# A nanobody against a methyltransferase DNA-binding domain

An aspartate sits on a helix of the target, within hydrogen-bonding reach of one nanobody loop and close to a patch of tyrosine and valine side chains. The target is a methylated-DNA-[protein]-cysteine S-methyltransferase DNA binding domain-containing protein.

Target sequence: MMREPTAFEQRVYDLLNRIPKGKVVTYKEMAHALDCGSAQAIGQALKRNPYAPEVPCHRVIKTDGNIGGYSGETGGAKLRKKLKLLASEGVKFDSGGSLVSQDVVYRFSDES

Starting nanobody: QVQLVETGGGLVQPGGSLRLSCTASGYKIHIYETNWVRQAPGKGLEWLSGISGFTGRTYYVDSVKGRFTISRDNAKNTLYLQMNSLQPDDTAVYFCARKIYYRRNTPRYYWGQGTQVTVSS

Structure prediction before any mutation:
């Protein structure tokens, strides 16, 4: 039986499910939508996500456009998995880990 | 494979009530948002209500607030819509739907076959 998410984690995971396939959001956008001043708390919720990749924490990137980490790791096999997931969704990064195109950056205010 | 099966529609007099049910399979309603939408004769799809997966927070279009109540039974993976104070302009096919978020401007839905609600004297 999977551990029940905390109330904060529930809010984070519901918000993740609103990120369209083929788009990404930044930690800044997540913080704004959650009315949360703690990027660390958001990062812990993403790290603890037992529903990955169906609940798409891989679609959250650093505010500067860099891909960042996945499942609590910023390199190695976990980063390669995040890159593969995003590439399969049409989201590409350069060799330095920065987004190739800004048109995939989503804001929750753009939701129709 | 996602399947949604709506039941509980029928004929009711103005001012009456109906309760719709929707059994989902292929996903968990306590993980993903599930919605009620309707299509009145000659009209497009109208979103009515939704319940978020994890928090269970409910949402309504203004025209049904106070008359319709969305709820769910997570153990049965079943969504409900209690509809009170029904009026003739509530006549429609009602669908239970899972919204799909794409790059495009218009969201897409997985939905069932629908259930007919007719409000008439």
């Amino acid at each position: 039986m999977m551990r029940e998410p905390t109330a904060f984690e529930q809010r984070v995971y519901d918000l993740l499910n609103r990120i369209p396939k083929g788009k990404v959001v930044t930690y800044k956008e997540m913080a704004h939508a959650l009315d949360c001043g703690s990027a660390q708390a958001i990062g812990q919720a993403l790290k603890r996500n037992p529903y990955a990749p169906e609940v798409p924490c891989h679609r959250v990137i650093k505010t500067d456009g860099n891909i960042g980490g996945y499942s609590g790791e910023t390199g190695g096999a976990k980063l390669r998995k995040k890159l593969k997931l995003l590439a399969s969704e049409g989201v590409k990064f350069d060799s330095g880990g920065s987004l190739v195109s800004q048109d995939v950056v989503y804001r929750f205010s753009d939701e129709s | 494979q996602v399947q949604l099966v709506e039941t509980g529609g029928g004929l009711v007099q103005p001012g009456g009530s109906l309760r719709l049910s929707c059994t989902a399979s292929g996903y968990k309603i306590h993980i993903y948002e599930t919605n009620w939408v309707r299509q009145a004769p000659g009209k497009g799809l109208e979103w009515l209500s939704g319940i978020s997966g994890f928090t269970g927070r409910t949402y309504y279009v203004d025209s049904v607030k106070g008359r319709f109540t969305i709820s769910r039974d997570n153990a049965k993976n079943t969504l409900y819509l209690q509809m009170n104070s029904l009026q003739p302009d509530d006549t429609a096919v009602y669908f239970c739907a899972r919204k799909i978020y794409y790059r495009r401007n218009t969201p897409r839905y997985y939905w069932g076959q629908g259930t007919q609600v007719t409000v008439s004297s």

Numbering runs sequentially along each chain, not by an antibody scheme. The aspartate is the target's Asp14, and it initially meets Ser52, Phe54 and Thr55 of the binder's CDR2 loop. CDR1 lies against the target's Asn17, Tyr51 and Glu54, while CDR3 reaches the region around its Pro20.

Each trial makes a mutation in the incumbent, the best design so far. All structures and outcomes here come from computation, and no affinity has been measured.

1. What does S52R do in CDR2? Predicted affinity falls sharply. The binder's Ser52 hydrogen-bonds to the target's Asp14, and with arginine there, no reliable complex emerges. Arginine can pair with aspartate, but it may be too long for a space that suits serine.

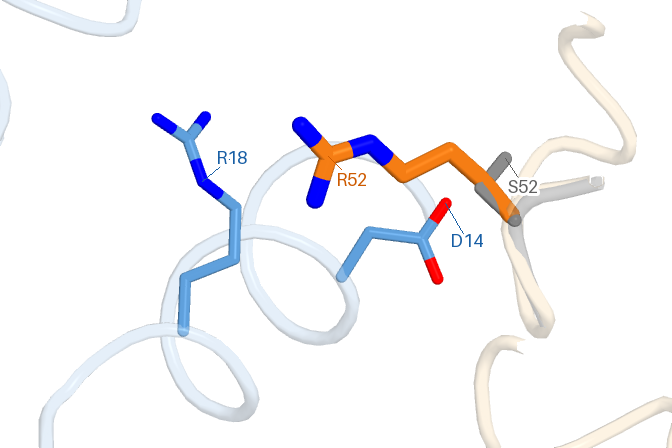
S52R laid onto the earlier pose, with the old side chain gray, the new one orange, and target residues Asp14 and Arg18 blue. Throughout, dashed lines are the polar contacts of just the one model drawn; the text follows the consensus of the predictions, so the two can differ.

2. How does R103G, which removes a CDR3 side chain, fare? Predicted affinity rises, and this design becomes the incumbent. Arg103 rests against the target's Gly22 and Lys23, whereas glycine only grazes Pro20, Lys21 and Lys23. Removing a positive charge near two lysines may help, as may a more flexible backbone.

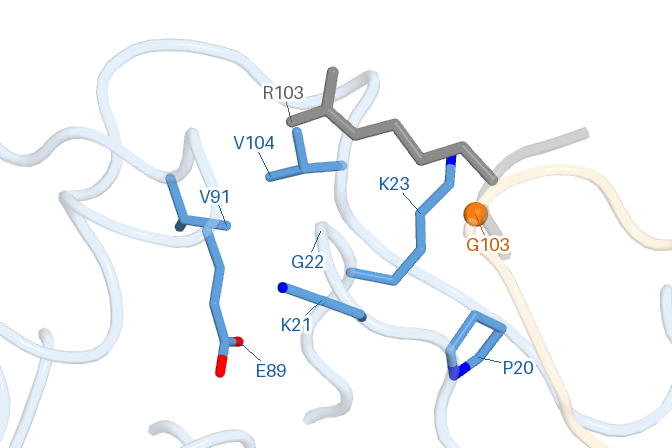
R103G beside the target's Pro20, Lys21, Gly22 and Lys23.

3. What happens when Y32D puts an acid in CDR1? The result is a large fall in predicted affinity. Tyr32 lies against the target's Asn17 and Glu54, hydrogen-bonding to the glutamate's backbone and side chain. The aspartate variant cannot be placed with confidence, plausibly because it loses the ring and brings a negative charge toward Glu54.

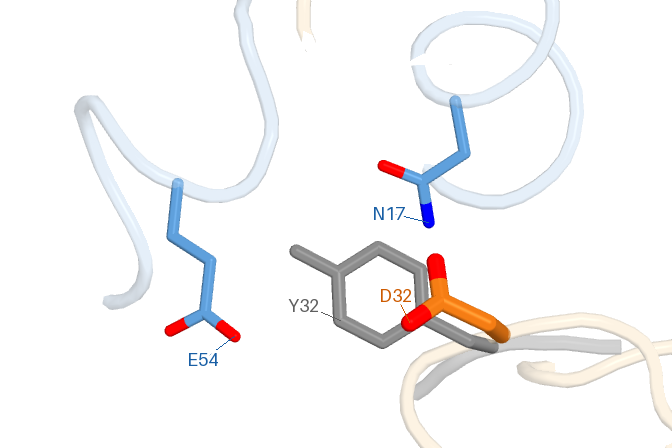
Y32D overlaid on the earlier pose, with target residues Asn17 and Glu54.

4. And the opposite charge, Y32R? Predicted affinity falls. Arginine keeps the contact with the target's Asn17 and the bond to Glu54's backbone, but loses the other Glu54 contacts. Elsewhere, the binder's Tyr101 loses a hydrogen bond to the target's Glu111. A complementary charge apparently cannot replace the ring.

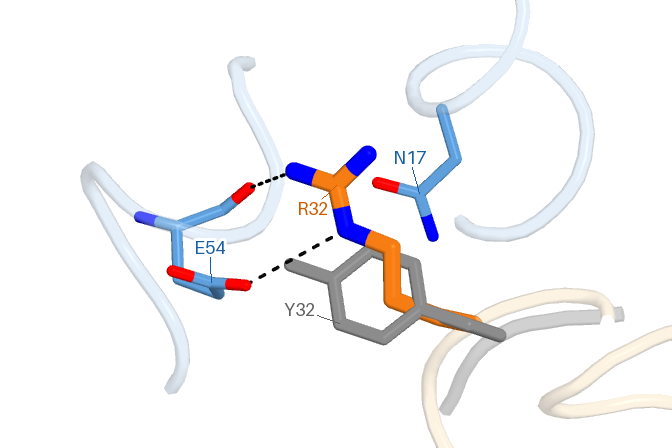
Y32R next to the target's Asn17 and Glu54.

5. What comes of F54I in CDR2? It lowers predicted affinity. Phe54 spreads across the target's Pro5, Gln10, Tyr13, Asp14, Tyr51 and Val55. Isoleucine keeps the backbone hydrogen bond to Asp14 but packs only against Gln10, Tyr13 and Tyr51, suggesting that it underfills the patch. The binder's Thr55 gains contact with Asp14, while its Tyr101 loses the bond to the target's Glu111.

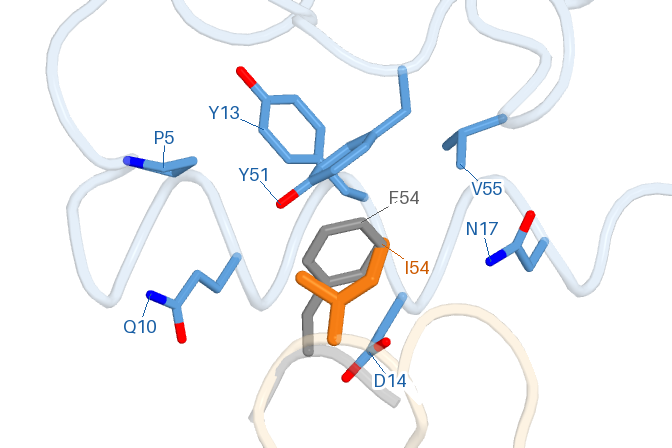
F54I among target residues including Pro5, Gln10, Tyr13, Tyr51 and Val55.

6. How does the same position respond to polar F54N? Predicted affinity drops steeply. The broad contacts of Phe54 give way to a complex too uncertain to interpret. A small amide is probably a poor match for the target's tyrosine rings and valine.

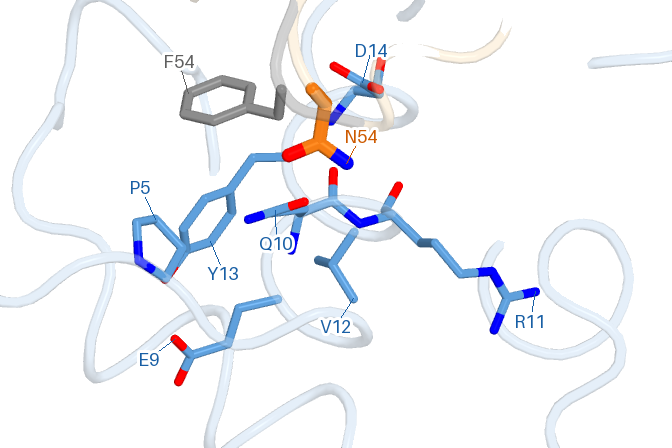
F54N laid onto the earlier pose, near target residues Pro5, Gln10, Tyr13 and Asp14.

7. What about I31H in CDR1? Predicted affinity falls a long way. Ile31 touches the target's Tyr51, and its backbone hydrogen-bonds to Asn17. No dependable pose is found with histidine, whose polar ring may fit badly where a branched hydrocarbon sat.

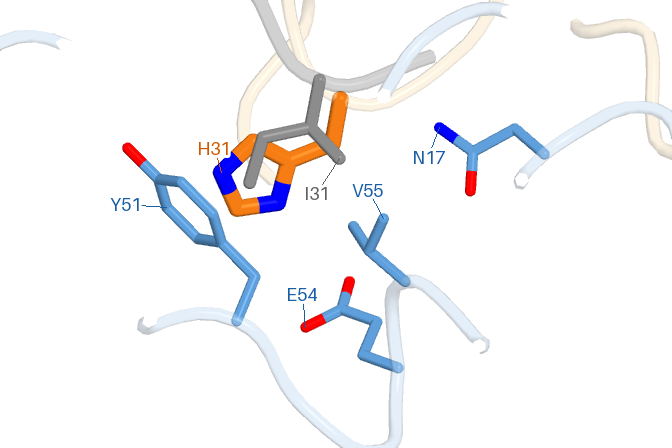
I31H overlaid on the earlier pose, with the target's Asn17, Tyr51, Glu54 and Val55.

8. What follows when Y32F removes the tyrosine's hydroxyl? Predicted affinity rises, and Y32F joins R103G in the incumbent. Phenylalanine gives up the hydrogen bonds to the target's Glu54, keeps packing against Asn17 and Glu54, and adds Val55. The binder's Thr55 also settles against the target's Asp14. The ring seems to be the useful part, and the hydroxyl's bonds may not repay the cost of taking it out of water.

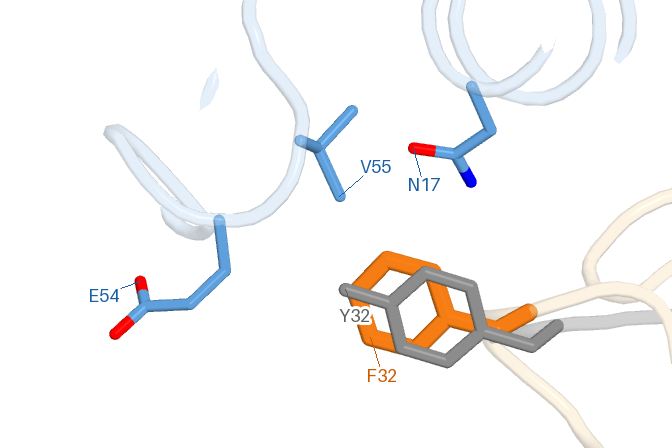
Y32F with target residues Asn17, Glu54 and Val55.

9. Where does T55I in CDR2 lead? To a fall in predicted affinity. Thr55 packs against the target's Gln10, Arg11 and Asp14, and bonds to Asp14 through both backbone and side chain. Isoleucine keeps the Gln10 and Arg11 contacts, but at Asp14 only the backbone bond remains. This hydroxyl appears to earn its place.

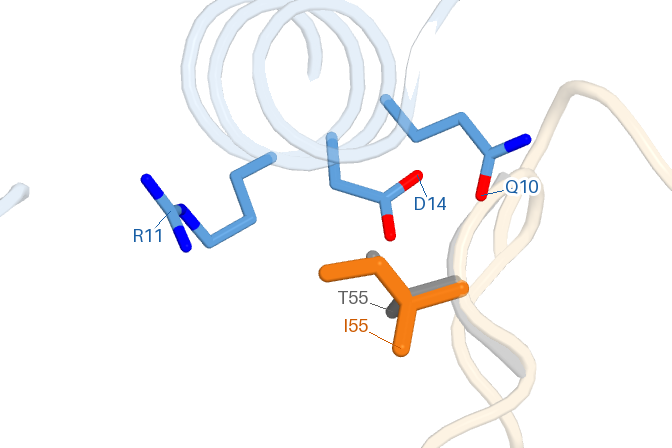
T55I beside the target's Gln10, Arg11 and Asp14.

10. How does F54L compare with the incumbent? Its predicted affinity is lower. Like isoleucine, leucine retains the target's Gln10, Tyr13 and Tyr51 and the backbone bond to Asp14, but loses packing against Pro5, Asp14 and Val55. Hydrophobicity alone seems insufficient without the breadth of the ring.

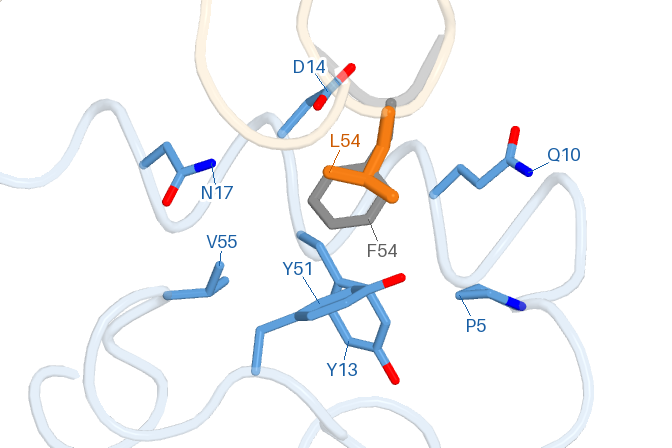
F54L with target residues including Pro5, Tyr13, Asp14, Tyr51 and Val55.

11. What is the effect of T55A? Predicted affinity falls heavily. Of threonine's contacts, alanine keeps only the backbone bond to the target's Asp14. The binder's Phe32 also loses touch with the target's Val55, though Gly103 gains a backbone bond to the target's Lys21. Losing both hydroxyl and packing may explain why alanine costs more than isoleucine.

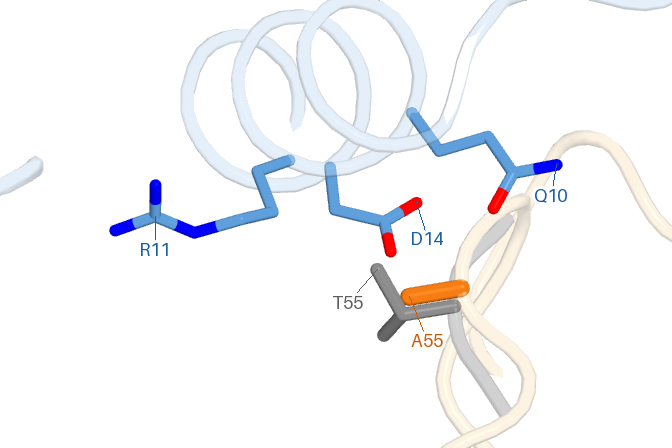
T55A near target residues Gln10, Arg11 and Asp14.

12. What does shortening a side chain with I31V do? Predicted affinity holds about level, and the incumbent keeps Ile31. Valine makes the same backbone bond to the target's Asn17 and also rests on Tyr51, so isoleucine's extra carbon seems to add little.

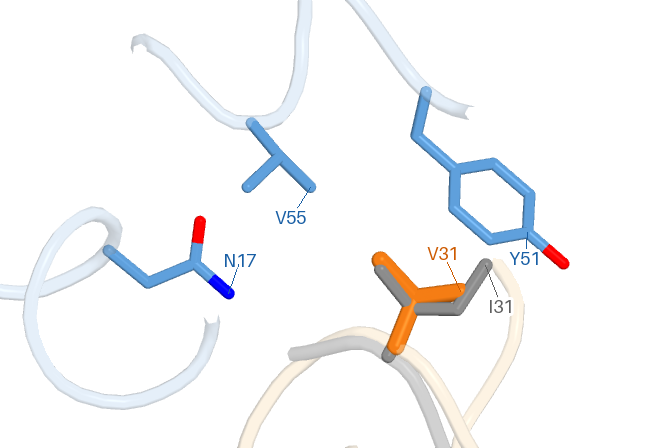
I31V alongside the target's Asn17, Tyr51 and Val55.

13. How does Y102R in CDR3 turn out? Predicted affinity rises, and the mutation is carried into the incumbent. Tyrosine only brushes the target's Lys21, and arginine only brushes Pro20, so these contacts do not explain the gain. The binder's Gly103 gains a backbone-to-backbone hydrogen bond with the target's Ser112, while Thr55 stops packing against Asp14. The benefit may be indirect, through how the loop sits.

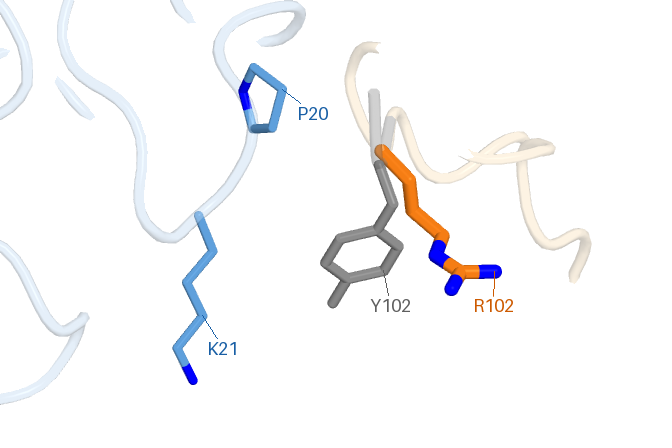
Y102R by the target's Pro20 and Lys21.

14. What if F32V swaps the CDR1 ring for a branched side chain? Predicted affinity falls sharply. Phe32 lies against the target's Asn17 and Glu54, whereas the valine variant has no trustworthy placement. Valine is probably too short to cover that surface.

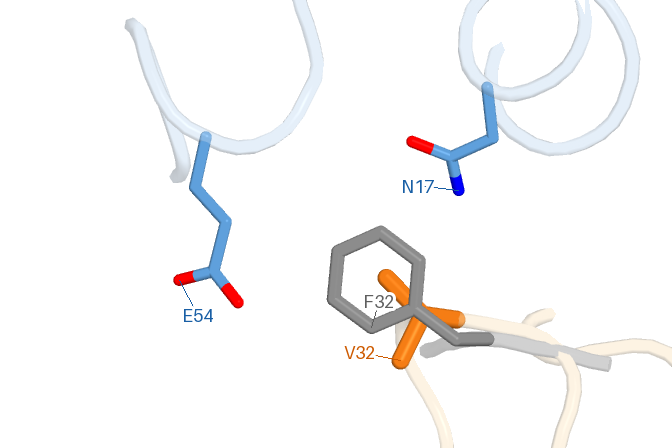
F32V with target residues Asn17 and Glu54.

15. How does the design respond to I31A? There is a large drop in predicted affinity. Ile31 contacts the target's Asn17 and Tyr51, but with alanine the binding geometry is uncertain. Taken with valine and histidine, this suggests that the position needs a branched, nonpolar side chain able to reach Tyr51.

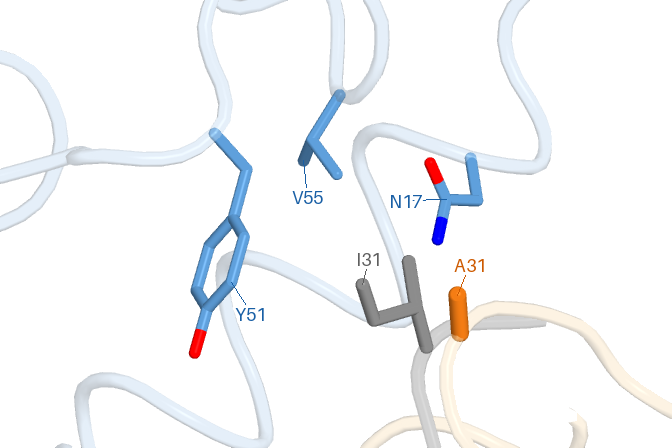
I31A laid onto the earlier pose, beside the target's Asn17, Tyr51 and Val55.

16. What happens when F32Y restores the original tyrosine? Predicted affinity falls steeply, so Phe32 stays. Both rings pack against the target's Asn17 and Glu54, and tyrosine regains its hydrogen bonds to Glu54. The direction agrees with trial 8, but the gap is larger now that the binder carries Arg102, and the contacts do not say why.

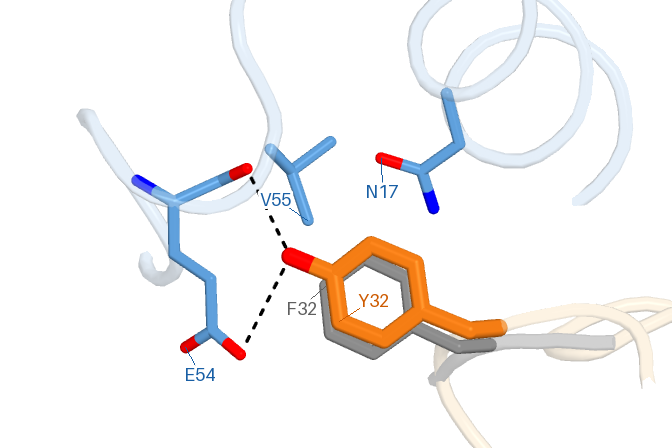
F32Y next to target residues Asn17, Glu54 and Val55.

The best design overall is Y32F/Y102R/R103G. Its predicted affinity is far above the starting nanobody's, and its interface is modelled with confidence.

Final nanobody: QVQLVETGGGLVQPGGSLRLSCTASGYKIHIFETNWVRQAPGKGLEWLSGISGFTGRTYYVDSVKGRFTISRDNAKNTLYLQMNSLQPDDTAVYFCARKIYRGRNTPRYYWGQGTQVTVSS

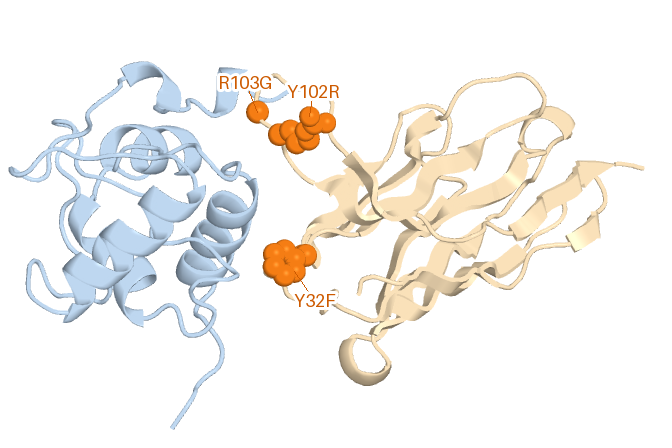
The final complex, with the target pale blue, the binder pale orange and the side chains that differ from the start as orange spheres.

What does this target want from a binder? In CDR2, the predictions favor phenylalanine at 54, spanning the patch around the target's Tyr13, Tyr51 and Val55, and threonine at 55, supplying both packing and a hydroxyl for Asp14. Serine is preferred to arginine at 52. In CDR1, they favor isoleucine or valine at 31 against the target's Tyr51, and a ring without a hydroxyl at 32 against Asn17 and Glu54.

In CDR3, they favor arginine at 102 and glycine at 103. In that modelled loop, Tyr101 rests against the target's Arg18 and Glu111, Arg104 meets its Asp110, and the backbone of binder residues 103 to 105 hydrogen-bonds to its Ser112.

The predictions argue against replacing phenylalanine at 32 or 54 with the aliphatic, polar or charged residues tried here, against histidine at 31, and against trimming 31 or 55 to alanine. On this surface, a good fit appears to count for more than an extra hydrogen bond or an opposite charge.